Antibody Fv variants against the LexA repressor

The starting design was an antibody Fv placed against the repressor LexA from Bacillota. Each structure and each effect on binding described here came from computational prediction, with no laboratory test behind it.

Target sequence: MHNILTKKQREVLEIIENLMNAKGFAPTVREIRDAVHLASVSTVYTHMEKLKEKGYITWEPSQPRTLRILKTAS

Starting design: VH: QVQLQQSGPGLVKPSQTLSLTCGISGDSINAGYTVWNWLRQSPSRGLEWLGRTRYYSRWLNDYAVSMKSRITINPDTSRNQFSLQLNSVTPEDTAVYYCARDSGDSDDDDSGVIYVWGRGTLVTVSS VL: QSVLTQPPSASGTPGQRVTISCSGSSSKYRLLLVNWYQQVPGKPPKLLIYYNNKRPSGVSDRFSGSKSGTSASLAISGLQSEDEADYYCEAVVDNIEFPVFGGGTKLTVL

Structure prediction before any mutation:
């Protein structure tokens, strides 16, 4: 079972971890966008969906700050 | 709207414990996605983050690495306040101490989280 | 050596544009989200810029922020005497689990 992350997917996951640890609560998609320096939230959602499919993260749709890490990037 | 009211002694002797309290009005200490911080500021060191407490299914505390052996932050939900204890103080702990609120309570927050600050308490550590 | 470095002082004359830098002290300290605070003597810090380049309501558009890699900058255009204050950056820094503050910059006007 192979859940290999692309370089960008790994970067997004690592930034999510960093934001959670530094801020003390789950980041919003907009905070992830600004931290990764991506143009749009839809691009961030695309990466997050891939991370969810690979079992790294989950969240409750339509509810902010419910993002949880299931498996760390290491 | 949300206000922070600090209290505690302004003079502490070396080797004793510094204790400060921050009362919260306009919000609940266990509000979701809210972090309650202690910071301090001195002329020589500038602004330093000391630690935080937050409620995420249970109370969680994080402390600056340099402070970890001496610091305790305690929430008190019945009084809607949180405290700072700093043990074994030296004159280098002389500073203005601030409590501050960091909140991600808004669902879509392009405006970010606004830090609400207490007025500060000067604590002098001197014989 | 601190994680975030700011120049200890900066100066300008009324009407000029001044920038204040905030840098990771090592290339490993990439800045992710940067906030800026203004502090007038005797008062608590006041948020000026959050999340790299955003202004809270009530902050003049003379203040702007930017971030690139390990560096961030606060710009003040049309400098005024009331801008004389201390300025602190604060950031989420790559691989650091807690908020980090710069050492502060004392801005003198005139």
């Amino acid at each position: 079972m192979h859940n290999i992350l692309t370089k960008k997917q790994r970067e997004v996951l690592e930034i999510i971890e960093n934001l959670m640890n530094a801020k003390g609560f789950a980041p919003t998609v907009r905070e992830i966008r600004d931290a990764v320096h991506l143009a749009s939230v839809s691009t961030v959602y695309t990466h997050m969906e891939k991370l969810k499919e690979k079992g790294y993260i989950t969240w409750e749709p339509s509810q902010p700050r419910t993002l949880r890490i299931l498996k760390t990037a290491s | 709207q949300v206000q922070l009211q600090q209290s505690g002694p302004g003079l502490v002797k070396p080797s004793q414990t510094l204790s400060l309290t921050c009362g919260i009005s306009g919000d609940s200490i266990n509000a979701g996605y809210t972090v309650w911080n202690w910071l301090r500021q001195s002329p020589s060191r500038g602004l330093e983050w000391l630690g935080r407490t937050r409620y995420y299914s249970r109370w969680l505390n994080d402390y600056a690495v340099s402070m970890k052996s001496r610091i305790t932050i305690n929430p008190d939900t019945s009084r809607n306040q949180f405290s700072l204890q700093l043990n074994s103080v030296t004159p280098e702990d002389t500073a203005v101490y601030y409590c501050a609120r960091d909140s991600g309570d808004s669902d879509d927050d392009d405006s970010g989280v606004i830090y609400v600050w207490g007025r500060g308490t000067l604590v002098t550590v001197s014989s | 050596q601190s994680v975030l470095t700011q120049p200890p002082s900066a100066s300008g004359t009324p009407g000029q544009r001044v920038t204040i830098s905030c840098s990771g002290s090592s290339s490993k300290y990439r800045l992710l989200l940067v906030n800026w605070y203004q502090q007038v003597p005797g008062k608590p810090p006041k948020l000026l810029i959050y999340y790299n380049n955003k202004r809270p309501s009530g902050v003049s558009d003379r203040f702007s922020g930017s971030k690139s890699g390990t560096s961030a900058s606060l710009a003040i255009s049309g400098l005024q005497s009331e801008d004389e204050a201390d300025y602190y950056c604060e950031a989420v820094v790559d691989n650091i689990e807690f908020p980090v503050f710069g050492g502060g910059t004392k801005l003198t006007v005139l």

Residues are numbered sequentially along each chain, not by an antibody convention. The light chain lay across a helical face of the target. Light-chain Leu32, Leu33 and Val92 together covered target Ile15, Leu19, Ala22 and Ala35, while polar side chains reached target Glu11, Glu31 and Asp34. The heavy chain met the neighbouring loops, with heavy-chain Arg52 and Arg54 hydrogen-bonding to the target backbone at Asn21, Ala22 and Gly24, and other residues resting against target Phe25, Pro64 and Arg65.

Variant 1. Arginine in place of light-chain Tyr51, in CDR-L2, improved predicted binding. The tyrosine had hydrogen-bonded to target Glu31 and packed against it. Arginine kept the packing and formed a salt bridge with target Asp34, which probably outweighed the lost hydrogen bond and the like charge of target Arg33 nearby. This variant became the running best.

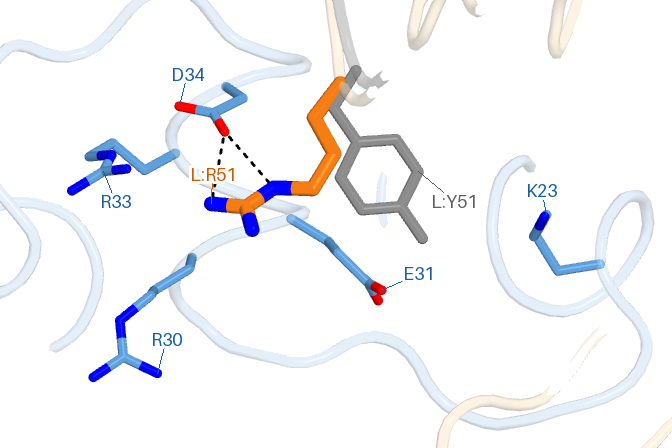
Arginine in place of light-chain Tyr51 near target Glu31, Arg33 and Asp34, with the old side chain gray, the new one orange and target residues blue. Dashes in these pictures mark polar contacts in a single prediction; the discussion ignores those that don't recur across predictions.

Variant 2. Tryptophan in place of both heavy-chain Tyr33 and Asp105, with threonine in place of light-chain Asp94, left predicted affinity about as it was. Heavy-chain Trp33 lay against target Arg65 as the tyrosine had, and position 105 still only grazed that residue, so the larger rings found little new to hold. The threonine gave up a hydrogen bond to target Asn18, while new polar contacts appeared elsewhere. None of the three was kept.

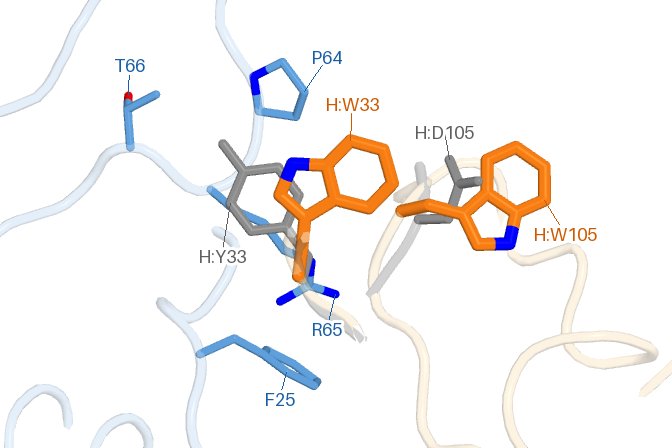
Tryptophans in place of heavy-chain Tyr33 and Asp105, with target Phe25, Pro64 and Arg65.

Variant 3. Phenylalanine in place of heavy-chain Tyr33, glutamine in place of light-chain Lys54 and isoleucine in place of light-chain Val92 were together predicted to be roughly neutral. The phenylalanine still met target Arg65, and the isoleucine covered the same target Leu19, Ala22 and Lys23 as valine. Glutamine lost both the salt bridge to target Asp34 and the unfavorable closeness to target Arg33, effects that may have cancelled. The running best stood.

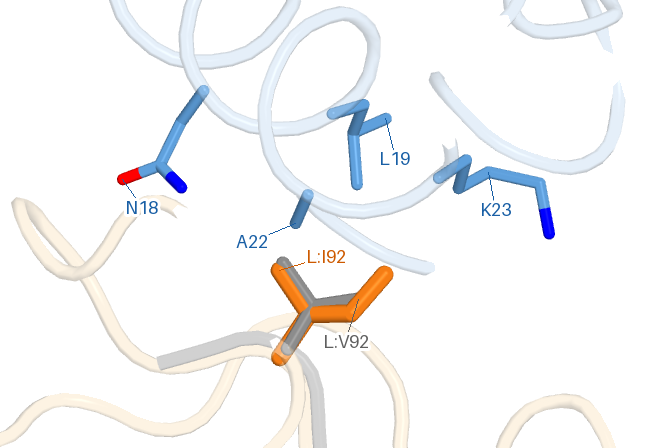
Isoleucine in place of light-chain Val92, with target Asn18, Leu19, Ala22 and Lys23.

Variant 4. Valine in place of light-chain Leu33, in CDR-L1, was a large predicted regression from the running best. Leucine had nestled among target Leu19, Glu31, Asp34 and Ala35, whereas valine only brushed Leu19 and Ala35. A hydrogen bond from light-chain Lys67 to the target backbone also went. Valine was apparently too short to fill this site, and leucine stayed.

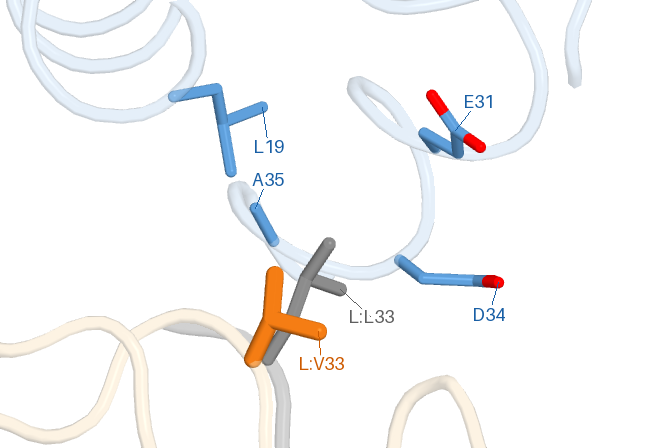
Valine in place of light-chain Leu33, with target Leu19, Glu31, Asp34 and Ala35.

Variant 5. With glycine in place of light-chain Arg30, the modelled complex was far less favorable than the running best, and no reliable binding position emerged. The arginine had formed a salt bridge with target Glu11 in the starting design but made only glancing contact in the running best, so the contacts did not explain so large a loss. Glycine may have loosened CDR-L1 as well as removing a useful charge. It was discarded.

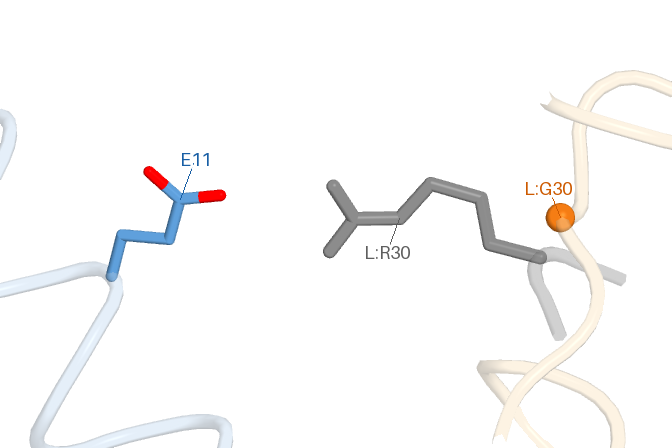
Glycine in place of light-chain Arg30, overlaid on the earlier design's pose, with target Glu11.

Variant 6. The variant with alanine in place of light-chain Leu32 was severely impaired in predicted binding and could not be placed on the target with confidence. Leucine had rested on target Ile15 and Asn18. A lone methyl group would leave much of that helical surface uncovered, a likely reason for the loss. Leucine was retained.

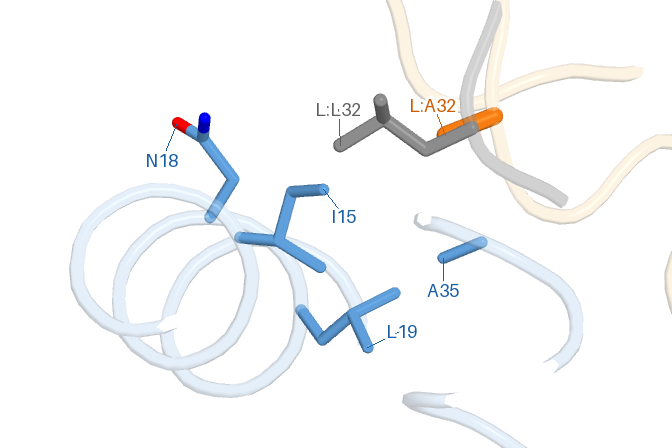
Alanine in place of light-chain Leu32, overlaid on the earlier design's pose, with target Ile15, Asn18, Leu19 and Ala35.

Variant 7. Arginine in place of both heavy-chain Tyr56 and light-chain Val92, with glutamate in place of heavy-chain Asp102, sharply weakened predicted affinity and left the binding position uncertain. The tyrosine had had no stable contact, and the aspartate had paired with target Lys23. The valine had sat on target Leu19, Ala22 and Lys23, where a long, positive side chain would seem a poor fit, but the three effects could not be separated. All were dropped.

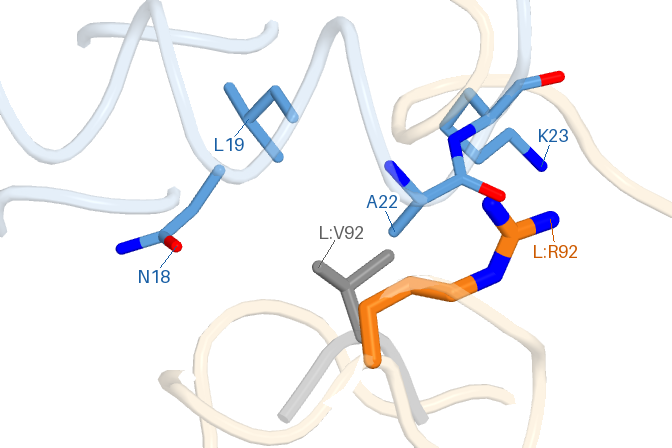
Arginine in place of light-chain Val92, overlaid on the earlier design's pose, with target Asn18, Leu19, Ala22 and Lys23.

Variant 8. Leucine in place of heavy-chain Arg54, in CDR-H2, was predicted to be highly detrimental, and the complex had no dependable arrangement. Arginine had lain against target Gly24 and hydrogen-bonded to its backbone. Leucine has neither the reach nor a side-chain donor, which suggested that this bond helped anchor the heavy chain. Arginine stayed.

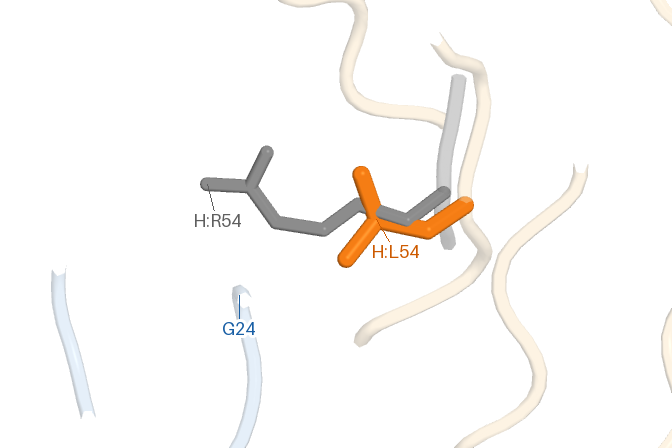
Leucine in place of heavy-chain Arg54, overlaid on the earlier design's pose, with target Gly24.

Variant 9. Glycine in place of light-chain Glu97, in CDR-L3, brought no real predicted change from the running best. Glutamate had leaned on target Asn21, while glycine only skimmed Asn21 and Ala22. The glutamate side chain therefore seemed to contribute little on balance. The substitution was not adopted.

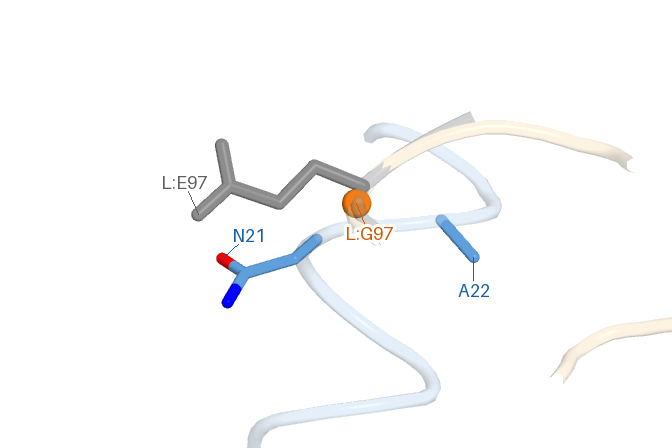
Glycine in place of light-chain Glu97, with target Asn21 and Ala22.

Variant 10. With proline in place of light-chain Glu97, the Fv was modelled to bind more favorably than the running best. Proline packed against target Asn21 just as glutamate had, so the contacts did not account for the gain. Proline was carried forward.

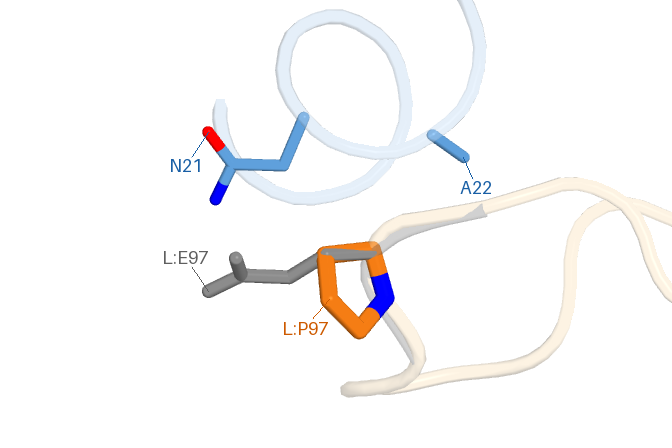
Proline in place of light-chain Glu97, with target Asn21 and Ala22.

Variant 11. Histidine in place of heavy-chain Tyr56, leucine in place of heavy-chain Gly104 and serine in place of light-chain Asp94 together improved predicted binding. Histidine settled against target Phe25, where tyrosine had made no lasting contact. Leucine, in CDR-H3, kept glycine's backbone hydrogen bond to target Arg65 and added packing on target Lys23, Phe25 and Arg65. Serine surrendered the hydrogen bond to target Asn18, and heavy-chain Asp102 lost its salt bridge to target Lys23. Fuller burial of target Phe25 plausibly outweighed these losses, though no substitution could be credited alone. All three entered the running best.

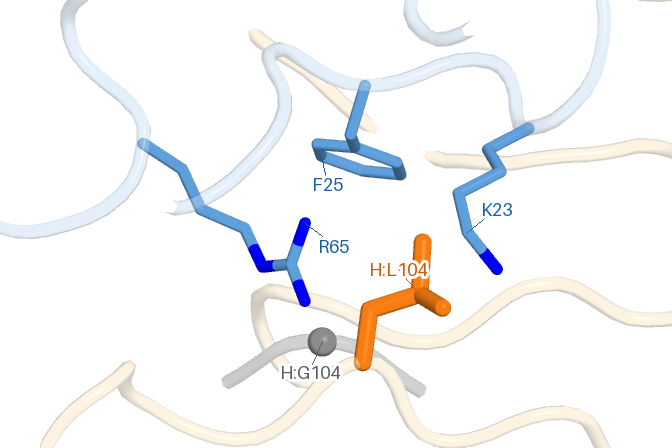
Leucine in place of heavy-chain Gly104, with target Lys23, Phe25 and Arg65.

Variant 12. Phenylalanine in place of heavy-chain Val35, in CDR-H1, greatly weakened predicted affinity. Valine had touched target Phe25, and the ring reached target Lys23 and Gly24 as well. However, heavy-chain Arg52 lost its hydrogen bond to the backbone of target Asn21, and heavy-chain Leu104 its backbone bond to target Arg65. The extra bulk probably pushed these partners apart. Valine was kept.

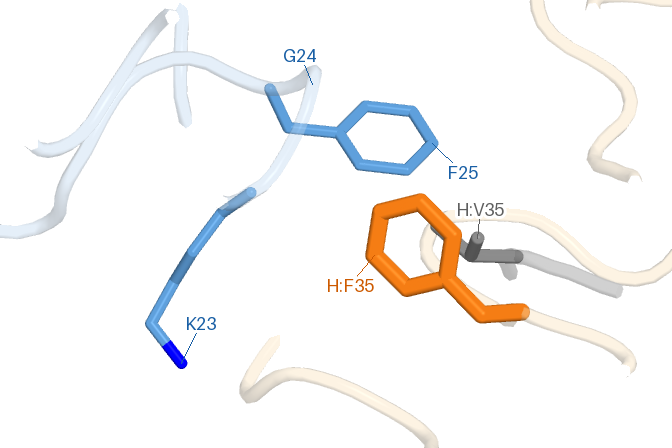
Phenylalanine in place of heavy-chain Val35, with target Lys23, Gly24 and Phe25.

Variant 13. Asparagine in place of light-chain Pro97 was predicted to be about neutral. It packed against target Asn21, which proline only skimmed in the running best, and elsewhere one hydrogen bond was gained and another lost. Since asparagine roughly matched proline, ring rigidity alone seemed an unlikely explanation for the earlier gain. Proline remained.

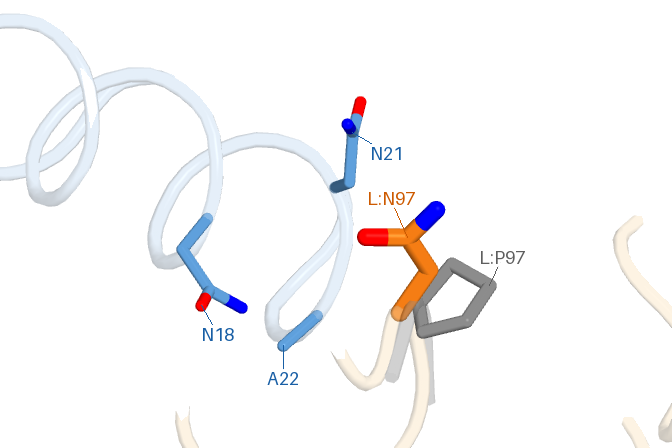
Asparagine in place of light-chain Pro97, with target Asn18, Asn21 and Ala22.

Variant 14. Lysine in place of heavy-chain Thr34 produced essentially no predicted change from the running best. Both side chains scarcely reached target Phe25, so the added charge appeared to have no partner. A backbone hydrogen bond from heavy-chain Asp105 to target Arg65 disappeared without evident cost. Threonine stayed.

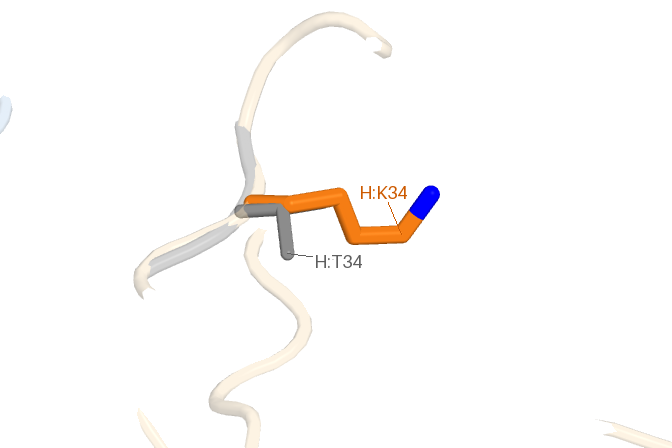
Lysine in place of heavy-chain Thr34, with no target residue close enough to be drawn.

Variant 15. With tryptophan in place of heavy-chain Tyr33 and tyrosine in place of both heavy-chain Arg54 and Asp107, modelled binding was far less favorable, and no trustworthy placement was found. In the running best, heavy-chain Tyr33 had packed against target Phe25, Pro64 and Arg65 and hydrogen-bonded to the Pro64 backbone. The arginine had held target Gly24 and Phe25, while the aspartate only grazed target Thr28. Losing the arginine was the likeliest cause, given variant 8, but this was not isolated. The set was rejected.

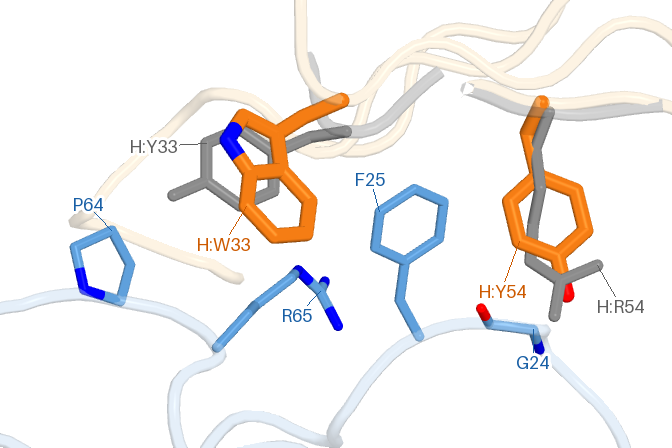
Tryptophan and tyrosine in place of heavy-chain Tyr33 and Arg54, overlaid on the earlier design's pose, with target Gly24, Phe25, Pro64 and Arg65.

Variant 16. The variant with tyrosine in place of light-chain Phe98 was about unchanged in predicted binding. Either ring made only marginal contact with target Ala22, and the added hydroxyl found no target partner. It was not taken forward.

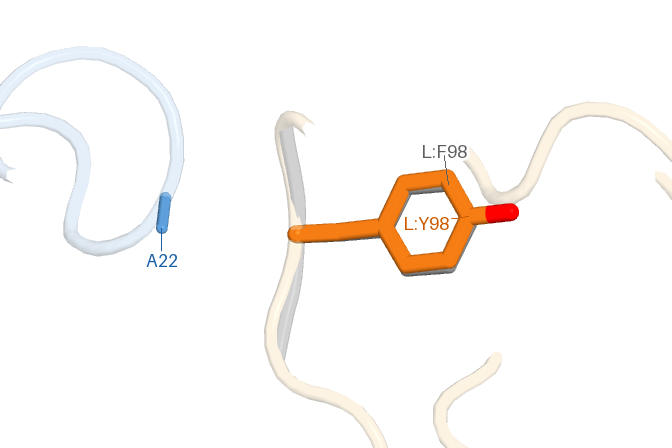
Tyrosine in place of light-chain Phe98, with target Ala22.

The best design overall was variant 11, which carried light-chain Arg51, Ser94 and Pro97 with heavy-chain His56 and Leu104. Its interface was modelled with confidence, and its predicted binding was far better than that of the starting design.

Final design: VH: QVQLQQSGPGLVKPSQTLSLTCGISGDSINAGYTVWNWLRQSPSRGLEWLGRTRYHSRWLNDYAVSMKSRITINPDTSRNQFSLQLNSVTPEDTAVYYCARDSLDSDDDDSGVIYVWGRGTLVTVSS VL: QSVLTQPPSASGTPGQRVTISCSGSSSKYRLLLVNWYQQVPGKPPKLLIYRNNKRPSGVSDRFSGSKSGTSASLAISGLQSEDEADYYCEAVVSNIPFPVFGGGTKLTVL

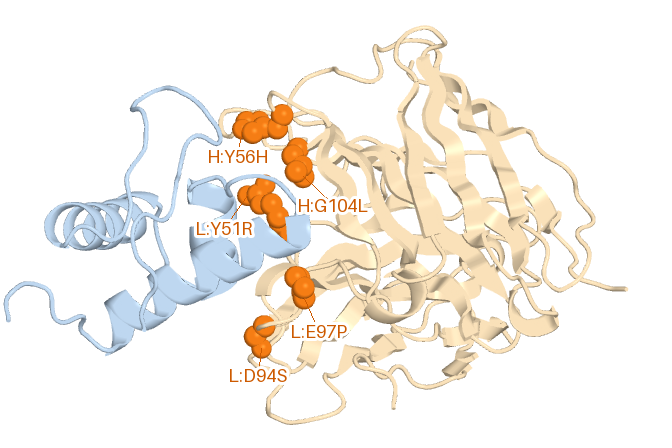
The whole final complex, with the target pale blue, the binder pale orange and the side chains that differ from the start as orange spheres.

Against this target, the predictions favored close hydrophobic cover of the helical face: leucines at light-chain 32 and 33 over target Ile15, Leu19 and Ala35, and a compact branched residue at light-chain 92. They favored arginine at light-chain 51 beside target Asp34, and at light-chain 30 near target Glu11. On the loop side, the preferred design held the target backbone from Asn21 to Gly24 with heavy-chain Arg52 and Arg54, and surrounded target Phe25 with heavy-chain Tyr33, Val35, His56 and Leu104. Proline or asparagine suited light-chain 97, while heavy-chain 34 and light-chain 98 tolerated the substitutions tried. The predictions argued against shortening either CDR-L1 leucine, giving up light-chain Arg30 or heavy-chain Arg54, or crowding heavy-chain 35 with a large ring.